The target is the AmmeMemoRadiSam system radical SAM enzyme, in a sequence that may be just one of its domains.

Target sequence: MWFEITNLVVPTYTDDIDMIDEMCKWVAKYLGPDYPIHFSRFHPHYKLKSLPPTPVDFLEKARKVAMDNGLKFVYIGNVPGHEAENTYCPRCGRILIRRTGYVIREINIENSVCKFCGENIPGVWT

Starting binder, a minibinder of 64 residues: QPPEYFEVLLDENLNIIGLRLKGKLNPLRIRSRGRVDWKAFGFEIVREVYDPKTRITRVYIRPQ

The two are predicted to dock like this:
Amino acid sequence: MWFEITNLVVPTYTDDIDMIDEMCKWVAKYLGPDYPIHFSRFHPHYKLKSLPPTPVDFLEKARKVAMDNGLKFVYIGNVPGHEAENTYCPRCGRILIRRTGYVIREINIENSVCKFCGENIPGVWT
Amino acid sequence: QPPEYFEVLLDENLNIIGLRLKGKLNPLRIRSRGRVDWKAFGFEIVREVYDPKTRITRVYIRPQ
């Protein structure tokens, strides 16, 4: 069964790096490292107008924590143009899917593998 | 020592909307096609409780 994991990072409510680290450990241990995880930026007009937008540097810290726990496909959402919108090969580090927002600019996956090094890329989309 | 239990929160569509770790609710969301097959991930379902006021189901799982 394939699924996608999402954590909307909302200032004061869900912006706890230790809680994110615990979640990433649990995911890596029990679900494995292959499922996509998205850390999405909160913007004030999304239901909670009195809160600031999520700092981009916090999202970057969360992504690093997830990758340090062995998770292979870790994205930052709602930050158009951010390099963490791309899909990177977990073996060779080259860009497999280049994105700007929801626009796909480049795909380097062929027959479910990285076309550069042949690493198997499970169904990691969007 | 008894196995550690995890509390998983489900919405009305059976999507995971939370995971309780060390007493804290982590807002981990998992969207899947249908209910997660916990046995396939090495868990046993110990208990399942539906709260009609919140329409949230709490599933208690334990590693086998």
């Amino acid at each position: 069964m394939w699924f996608e994991i999402t954590n909307l990072v909302v200032p004061t409510y869900t912006d706890d790096i230790d809680m994110i680290d615990e979640m990433c450990k649990w995911v890596a241990k029990y679900l494995g490292p292959d499922y996509p995880i998205h850390f999405s930026r909160f913007h004030p007009h999304y239901k909670l107008k009195s809160l600031p937008p999520t700092p981009v540097d916090f999202l970057e810290k969360a992504r690093k924590v997830a990758m340090d726990n062995g998770l292979k496909f870790v994205y930052i959402g709602n930050v158009p143009g951010h390099e963490a919108e791309n899909t990177y090969c977990p073996r060779c580090g080259r860009i497999l899917i280049r994105r700007t927002g929801y626009v796909i600019r480049e795909i380097n996956i062929e027959n479910s593998v990285c076309k550069f090094c042949g690493e198997n890329i499970p169904g990691v989309w969007t | 020592q008894p196995p550690e239990y995890f509390e998983v929160l489900l919405d009305e569509n059976l999507n995971i909307i939370g995971l309780r770790l060390k007493g804290k609710l982590n807002p981990l969301r998992i969207r899947s096609r249908g209910r997660v097959d916990w046995k396939a991930f090495g868990f046993e379902i110990v208990r399942e409780v539906y709260d009609p006021k919140t329409r949230i189901t709490r599933v208690y799982i334990r590693p086998q």

Structures and effects are all computed here: each effect reflects how a structure prediction model scores the interface, and no experiment has confirmed any of them.

## Variant 1: positions 6 and 43

Does changing F to L at position 6 and F to Y at position 43 make this binder a better binder? No, a far worse one, by prediction, so the starting design remains the parent.

In the parent, F6 on strand 1 and F43 on strand 4 both pack against W26 and Y30 on a target helix. The model can't place the variant with confidence, so its new contacts can't be read. L6 has no aromatic ring to offer those two aromatic residues, which may be part of the cost, but the pair was tested together.

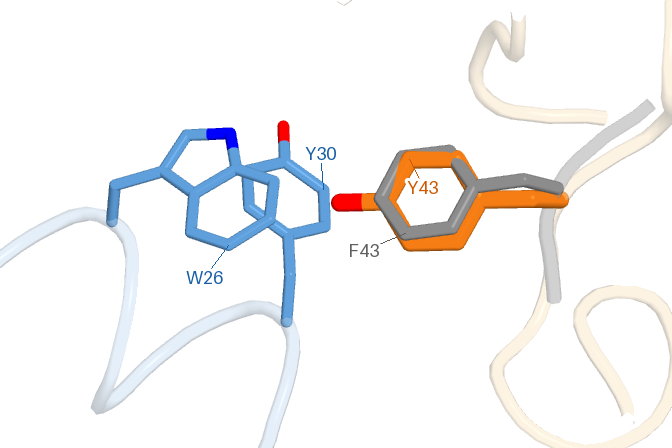
F to Y at position 43, with the old side chain in gray, the new one in orange and target residues W26 and Y30 in blue. These views use one predicted model apiece and draw its polar contacts as dashes; the text counts only contacts that most of the models share.

## Variant 2: positions 19 and 30

Is the variant with L to F at position 19 and I to L at position 30 predicted to bind the target more strongly? No, it appears to bind far more weakly, and the parent is kept.

Both new side chains hold their old contacts: F19, on strand 2, still meets the target's W26, and L30, in a loop, still meets F3 and I5. The visible loss is elsewhere, where binder N26 gives up its side-chain H-bond to the backbone of target M19. That seems too little to explain so large a drop.

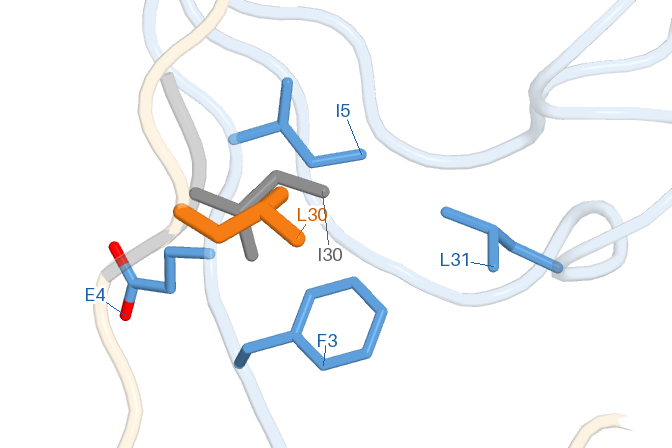
I to L at position 30, shown with target residues F3, E4, I5 and L31.

## Variant 3: positions 6 and 30

Is F to P at position 6, joined by I to Y at position 30, a gain-of-affinity substitution? No, it is predicted to reduce affinity greatly. The parent is unchanged.

F6 packs on the target's W26 and Y30, while I30 fills in against F3 and I5. No reliable placement emerges for the variant, so neither new residue can be assigned a contact. P is a poor fit for a strand because its backbone has no N-H to give, which is a plausible reason for trouble at position 6. How much Y30 on the binder adds is unknown.

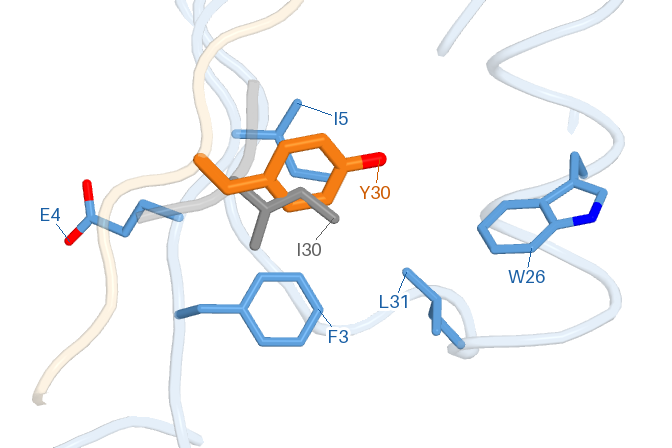
I to Y at position 30, shown with target residues F3, E4, I5, W26 and L31.

## Variant 4: positions 21 and 27

Does the variant with L to P at position 21 and P to F at position 27 lose affinity for the target? Yes, a great deal of affinity is lost, according to the model, and the parent stays.

L21 on strand 2 packs on the target's E22 and W26. P27, on strand 3, packs on T14 and M19. With both replaced, the predicted complex is too uncertain to show what P21 or F27 touches. P in the middle of a strand may again be a burden, though F27 could be equally responsible.

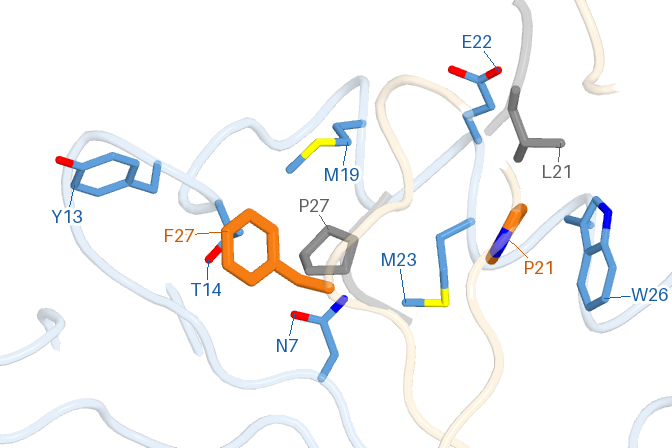
L to P at position 21 and P to F at position 27, shown with target residues N7, Y13, T14, M19, E22, M23 and W26.

## Variant 5: positions 6 and 32

Is changing F to Y at position 6 and S to D at position 32 harmful or helpful? Helpful, apparently: the variant is predicted to be better and becomes the new parent.

Y6 keeps the packing on the target's W26 and Y30 and adds an H-bond to Y30. An aromatic ring carrying a hydroxyl can do both jobs, which probably helps. In the loop, S32 lies only loosely near M1, W2 and F3, and D32 grazes M1 alone. Elsewhere, binder K24 gains a salt bridge with target D16, while R31 loses a backbone-to-backbone H-bond with E4.

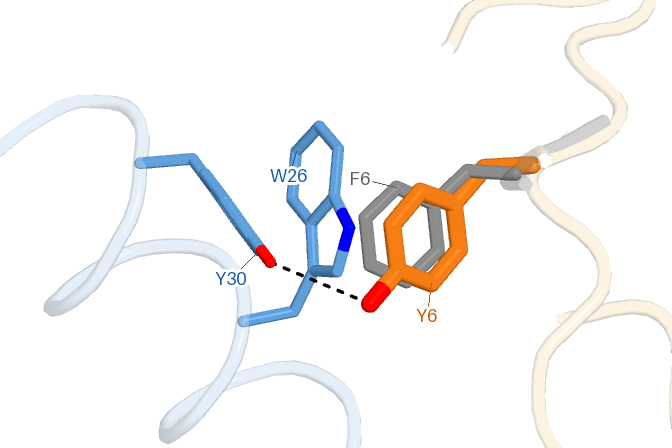
F to Y at position 6, shown with target residues W26 and Y30.

## Variant 6: positions 19 and 24

For binding to the target, is the variant with L to E at position 19 and K to M at position 24 an upgrade or a downgrade? A steep downgrade, by prediction, so the parent from variant 5 holds.

L19 packs on the target's W26. K24, on strand 3, packs on M19 and pairs its positive charge with D16. The variant's pose is too doubtful to read. M24 is uncharged and can't form that salt bridge, a likely loss, but E19 also puts a charge where a greasy side chain had been.

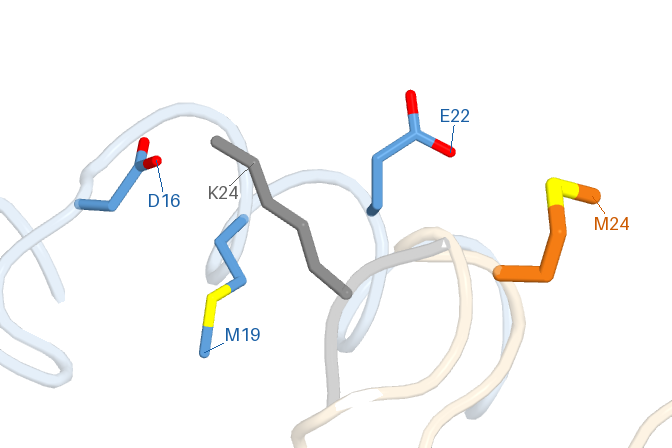
K to M at position 24, with the variant laid onto the earlier design's pose, shown with target residues D16, M19 and E22.

## Variant 7: positions 6 and 27

Does changing Y to I at position 6 and P to H at position 27 make this binder a better binder? No, a much worse one is expected. The parent does not change.

Y6 packs on the target's W26 and Y30 and H-bonds to Y30, and P27 packs on T14. Once both are exchanged, the model loses its confident placement. I6 has neither a ring nor a hydroxyl, so it can't replace what Y6 offers. The effect of H27 can't be separated from that.

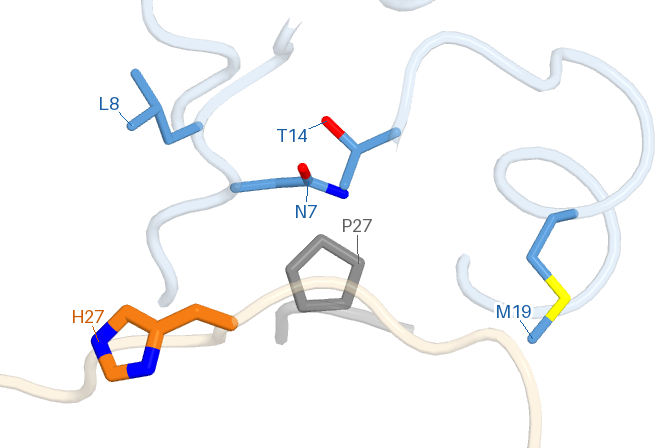
P to H at position 27, shown with target residues N7, L8, T14 and M19.

## Variant 8: positions 36 and 41

Is the variant with V to A at position 36 and F to Y at position 41 predicted to bind the target more strongly? No, it appears to bind more weakly, and the parent is retained.

Both positions are in loops. V36 packs on the target's M1, but the smaller A36 makes no steady contact, perhaps because it is too short. Y41 keeps F3 and L31 and exchanges its packing on Y35 for an H-bond to that residue. Binder P27 also picks up packing on N7, which evidently doesn't make up the difference.

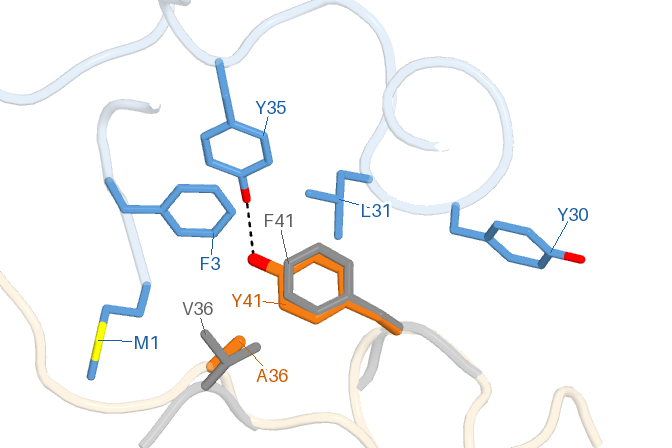
V to A at position 36 and F to Y at position 41, shown with target residues M1, F3, Y30, L31 and Y35.

## Variant 9: positions 6 and 27

Is Y to F at position 6, together with P to F at position 27, a gain-of-affinity substitution? No, the prediction is a large reduction in affinity. The parent stays in place.

F6 still packs on the target's W26 and Y30, but without a hydroxyl it can't keep the H-bond to Y30. F27 still packs on T14. Around them, K24 loses its salt bridge with D16, N26 its packing on M19 and L28 its packing on M23, while R31 regains its backbone H-bond with E4. Which substitution sets off these shifts is unclear.

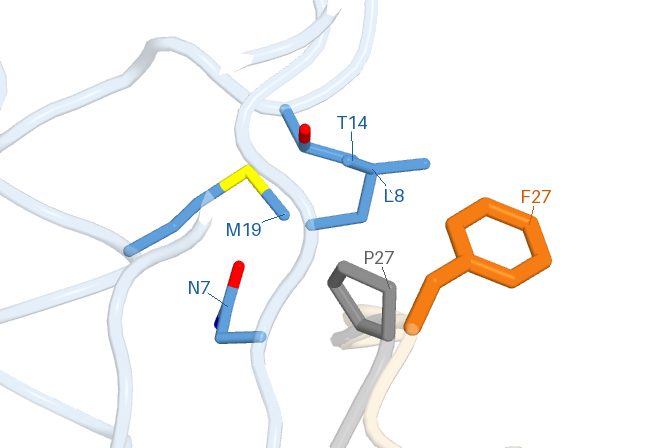
P to F at position 27, shown with target residues N7, L8, T14 and M19.

## Variant 10: positions 26 and 43

Does the variant with N to H at position 26 and F to K at position 43 lose affinity for the target? Yes, the model expects a heavy loss, and the parent is kept.

N26, on strand 3, packs on the target's M19 and M23, H-bonds to N7, and uses its side chain to H-bond to the backbone of M19. F43 packs on W26 and Y30. The variant has no dependable pose. K43 trades a greasy ring for a charged chain beside two aromatic residues, a probable handicap, though H26 may share the blame.

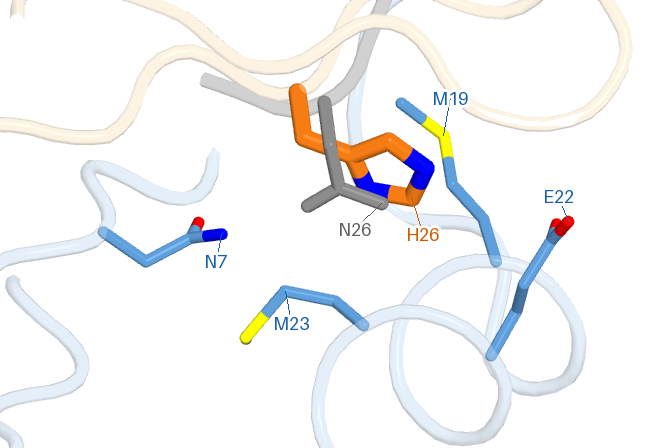
N to H at position 26, shown with target residues N7, M19, E22 and M23.

## Variant 11: positions 25 and 43

Is changing L to Q at position 25 and F to H at position 43 harmful or helpful? Harmful, apparently, and by a wide margin in the prediction. The parent remains as it was.

L25 only brushes the target's M19, whereas F43 packs on both W26 and Y30. The model settles on no trustworthy arrangement for the variant. H43 is still aromatic but more polar than F, which may suit this greasy contact less well. Since Q25 came with it, that remains a guess.

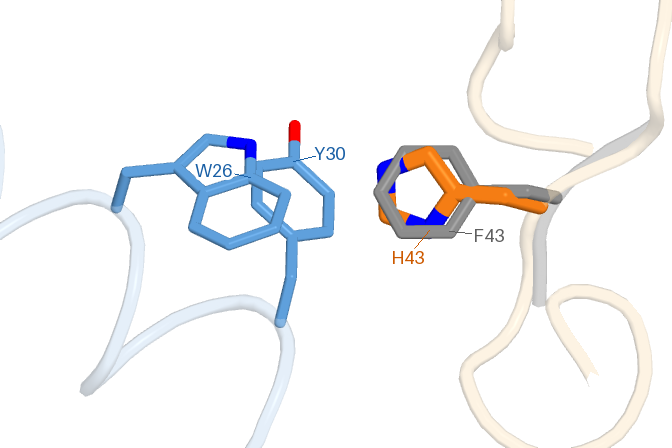
F to H at position 43, shown with target residues W26 and Y30.

## Variant 12: positions 18 and 28

For binding to the target, is the variant with G to Y at position 18 and L to I at position 28 an upgrade or a downgrade? An upgrade, by prediction, and it becomes the new parent.

Neither new side chain gains a contact of its own. Position 18, on strand 2, has no steady contact before or after, and I28, in a loop, packs on the target's I5 and M23 just as L28 did. The change appears next door, where P27 now packs on N7 and H-bonds to it through its own backbone. The contacts don't show which substitution brings this about.

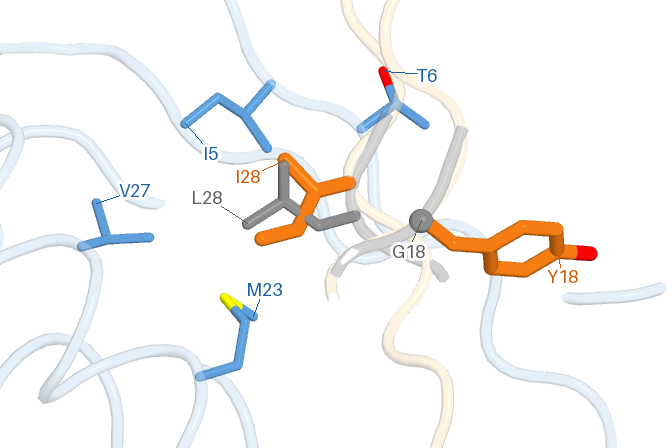
G to Y at position 18 and L to I at position 28, shown with target residues I5, T6, M23 and V27.

## Variant 13: positions 17 and 41

Does changing I to V at position 17 and F to I at position 41 make this binder a better binder? No, a far worse one, the model suggests. The parent from variant 12 stays.

Position 17 has no steady target contact with either residue. F41 packs on the target's F3, L31 and Y35, but I41 merely grazes M1, Y30 and L31, plausibly because it is smaller and has no ring. Binder I30 also loses I5, and W38 loses W26. R31 regains its backbone H-bond with E4, which is no rescue.

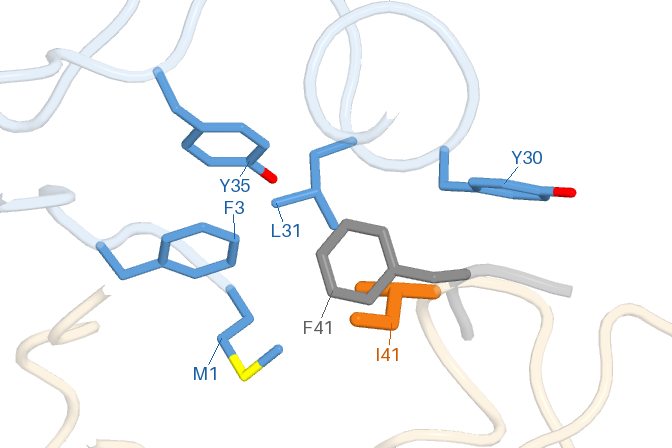
F to I at position 41, shown with target residues M1, F3, Y30, L31 and Y35.

## Variant 14: positions 24 and 29

Is the variant with K to R at position 24 and R to L at position 29 predicted to bind the target more strongly? No, it appears comparable, so it is not carried forward.

R24 keeps both the salt bridge with the target's D16 and the packing on M19, as expected if positive charge is what matters there. L29 keeps the backbone-to-backbone H-bond with T6 and adds packing on it. Binder R35 and V36 also gain packing, on M1 and F3 respectively, with no clear benefit overall.

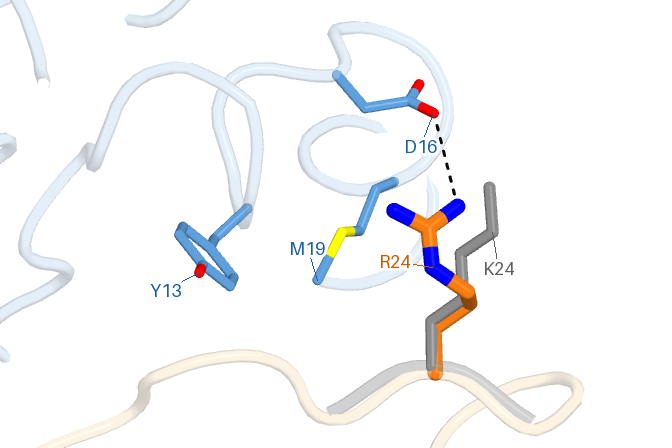
K to R at position 24, shown with target residues Y13, D16 and M19.

## Variant 15: positions 6 and 24

Is Y to T at position 6, paired with K to V at position 24, a gain-of-affinity substitution? No, it is predicted to reduce affinity severely, and the parent stands.

Y6 gives packing on the target's W26 and Y30 plus an H-bond to Y30. K24 gives a salt bridge with D16 and packing on M19. The variant can't be placed reliably. T6 has a hydroxyl but no ring, and V24 has no charge, so each lacks something its predecessor supplied. The shares can't be divided.

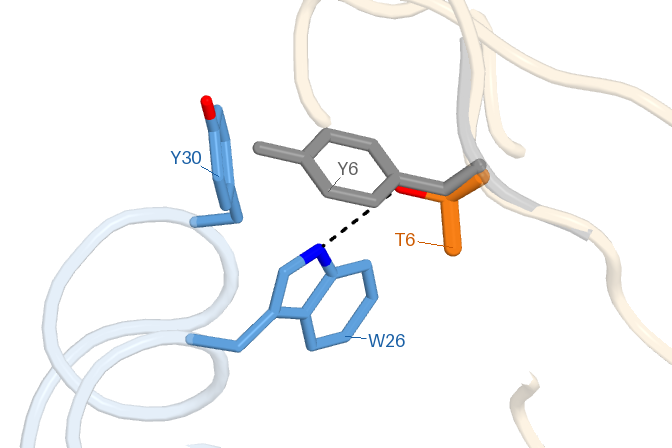
Y to T at position 6, shown with target residues W26 and Y30.

## Variant 16: positions 19 and 24

Does the variant with L to R at position 19 and K to M at position 24 lose affinity for the target? Yes, a large loss is predicted. The parent is not replaced.

This resembles variant 6, but with a positive rather than a negative charge at position 19. The pose is again unreliable. Whichever sign it carries, a charged side chain is a doubtful substitute for L against the target's W26. M24 again gives up the charge that pairs with D16, so the two effects remain entangled.

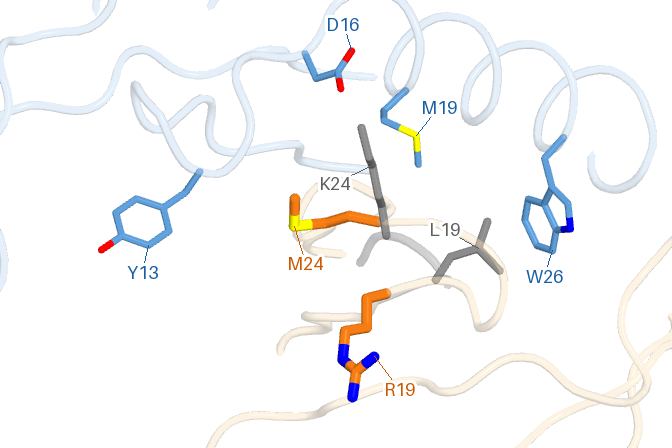
L to R at position 19 and K to M at position 24, shown with target residues Y13, D16, M19 and W26.

## Variant 17: positions 27 and 35

Is changing P to L at position 27 and R to G at position 35 harmful or helpful? Harmful, apparently, with a large predicted drop, and the parent is untouched.

P27 packs on the target's N7 and T14 and H-bonds to N7 through its backbone. R35, in a loop, only skims M1. The model finds no convincing placement for the variant. L27 is more flexible than P, which might disturb this edge of the interface, but G35 is flexible too and can't be ruled out.

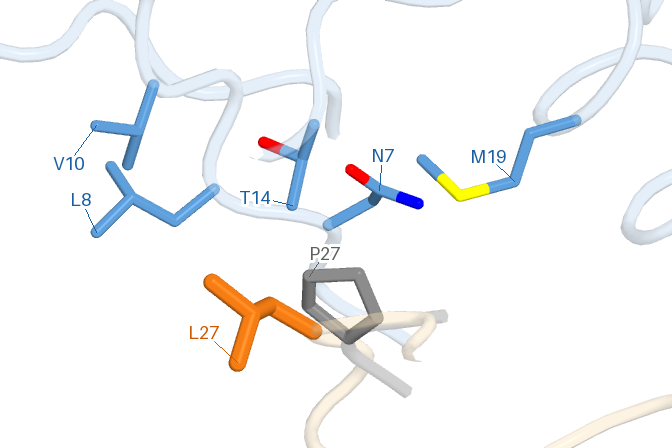
P to L at position 27, shown with target residues N7, L8, V10, T14 and M19.

## Variant 18: positions 19 and 30

For binding to the target, is the variant with L to W at position 19 and I to H at position 30 an upgrade or a downgrade? A marked downgrade, in the model's estimate, so the parent is kept.

L19 packs on the target's W26, and I30 on F3 and I5. With W19 and H30 the complex can't be modelled confidently. W is much larger than L and may not fit the same space. H30 is also more polar than I, and the pair doesn't reveal which matters more.

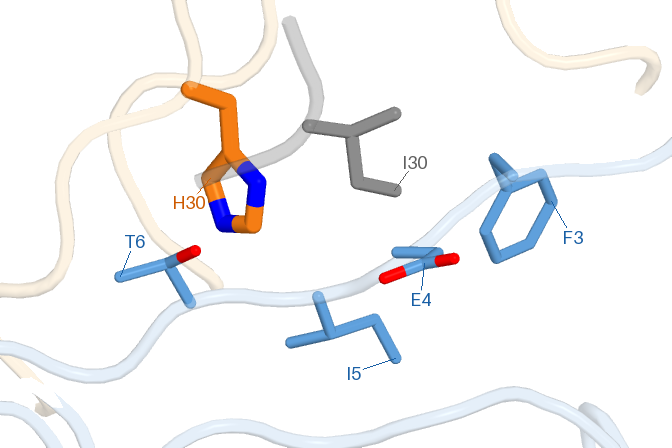
I to H at position 30, with the variant laid onto the earlier design's pose, shown with target residues F3, E4, I5 and T6.

## Variant 19: positions 16 and 37

Does changing I to P at position 16 and D to R at position 37 make this binder a better binder? Yes, it does, by prediction, and the variant becomes the parent.

Both positions are in loops and neither touches the target steadily beforehand. P16 still doesn't, and R37 just grazes M1. Binder N26 even loses its packing on M19. The contacts therefore don't explain the gain.

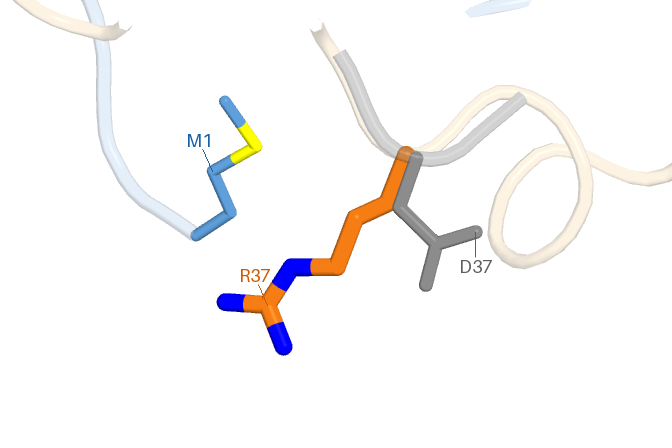
D to R at position 37, shown with target residue M1.

## The best design

Variant 19 is the best of the series, and its predicted binding is far better than the starting design's. It carries Y6, P16, Y18, I28, D32 and R37.

Final binder: QPPEYYEVLLDENLNPIYLRLKGKLNPIRIRDRGRVRWKAFGFEIVREVYDPKTRITRVYIRPQ

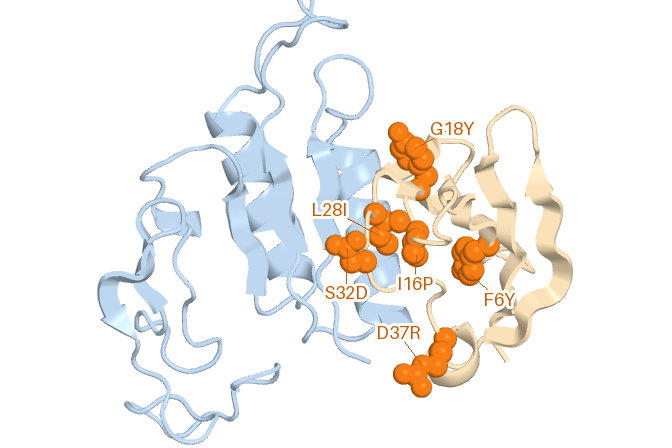
The whole final complex, with the target in pale blue, the binder in pale orange and the side chains that differ from the start as orange spheres.

## What this target wants from a binder

The predictions favor a greasy, aromatic surface against the target's W26 and Y30. Position 6 looks best as Y, which adds an H-bond to Y30; L, P, I and T all came with large losses. Position 43 favors F, since Y, H and K all fared badly. Position 19 favors L: F and W are larger, E and R are charged, and none did well. All these losses came in pairs, so the case for each position is suggestive rather than proven.

At position 24 a positive charge opposite target D16 seems useful. R was tolerated in place of K, while M and V appeared only in failing variants. K22 pairs similarly with E22 but was never changed.

Along the target's first residues, I30 and F41 meet F3. L, Y and H at position 30 all came with large losses, though L kept the contacts. At position 41, Y came with a moderate loss and I with a large one. V36 reaches M1, and trimming it to A may cost something. P27 sits by N7 and T14, and no variant with F, H or L there held up.

What to avoid, then, is charge or extra bulk at position 19, loss of the ring at position 6, and P within the strands at positions 6 and 21. Positions with little or no contact still deserve attention: the changes at 16, 18, 32 and 37 all came in improved variants, for reasons the contacts leave largely open.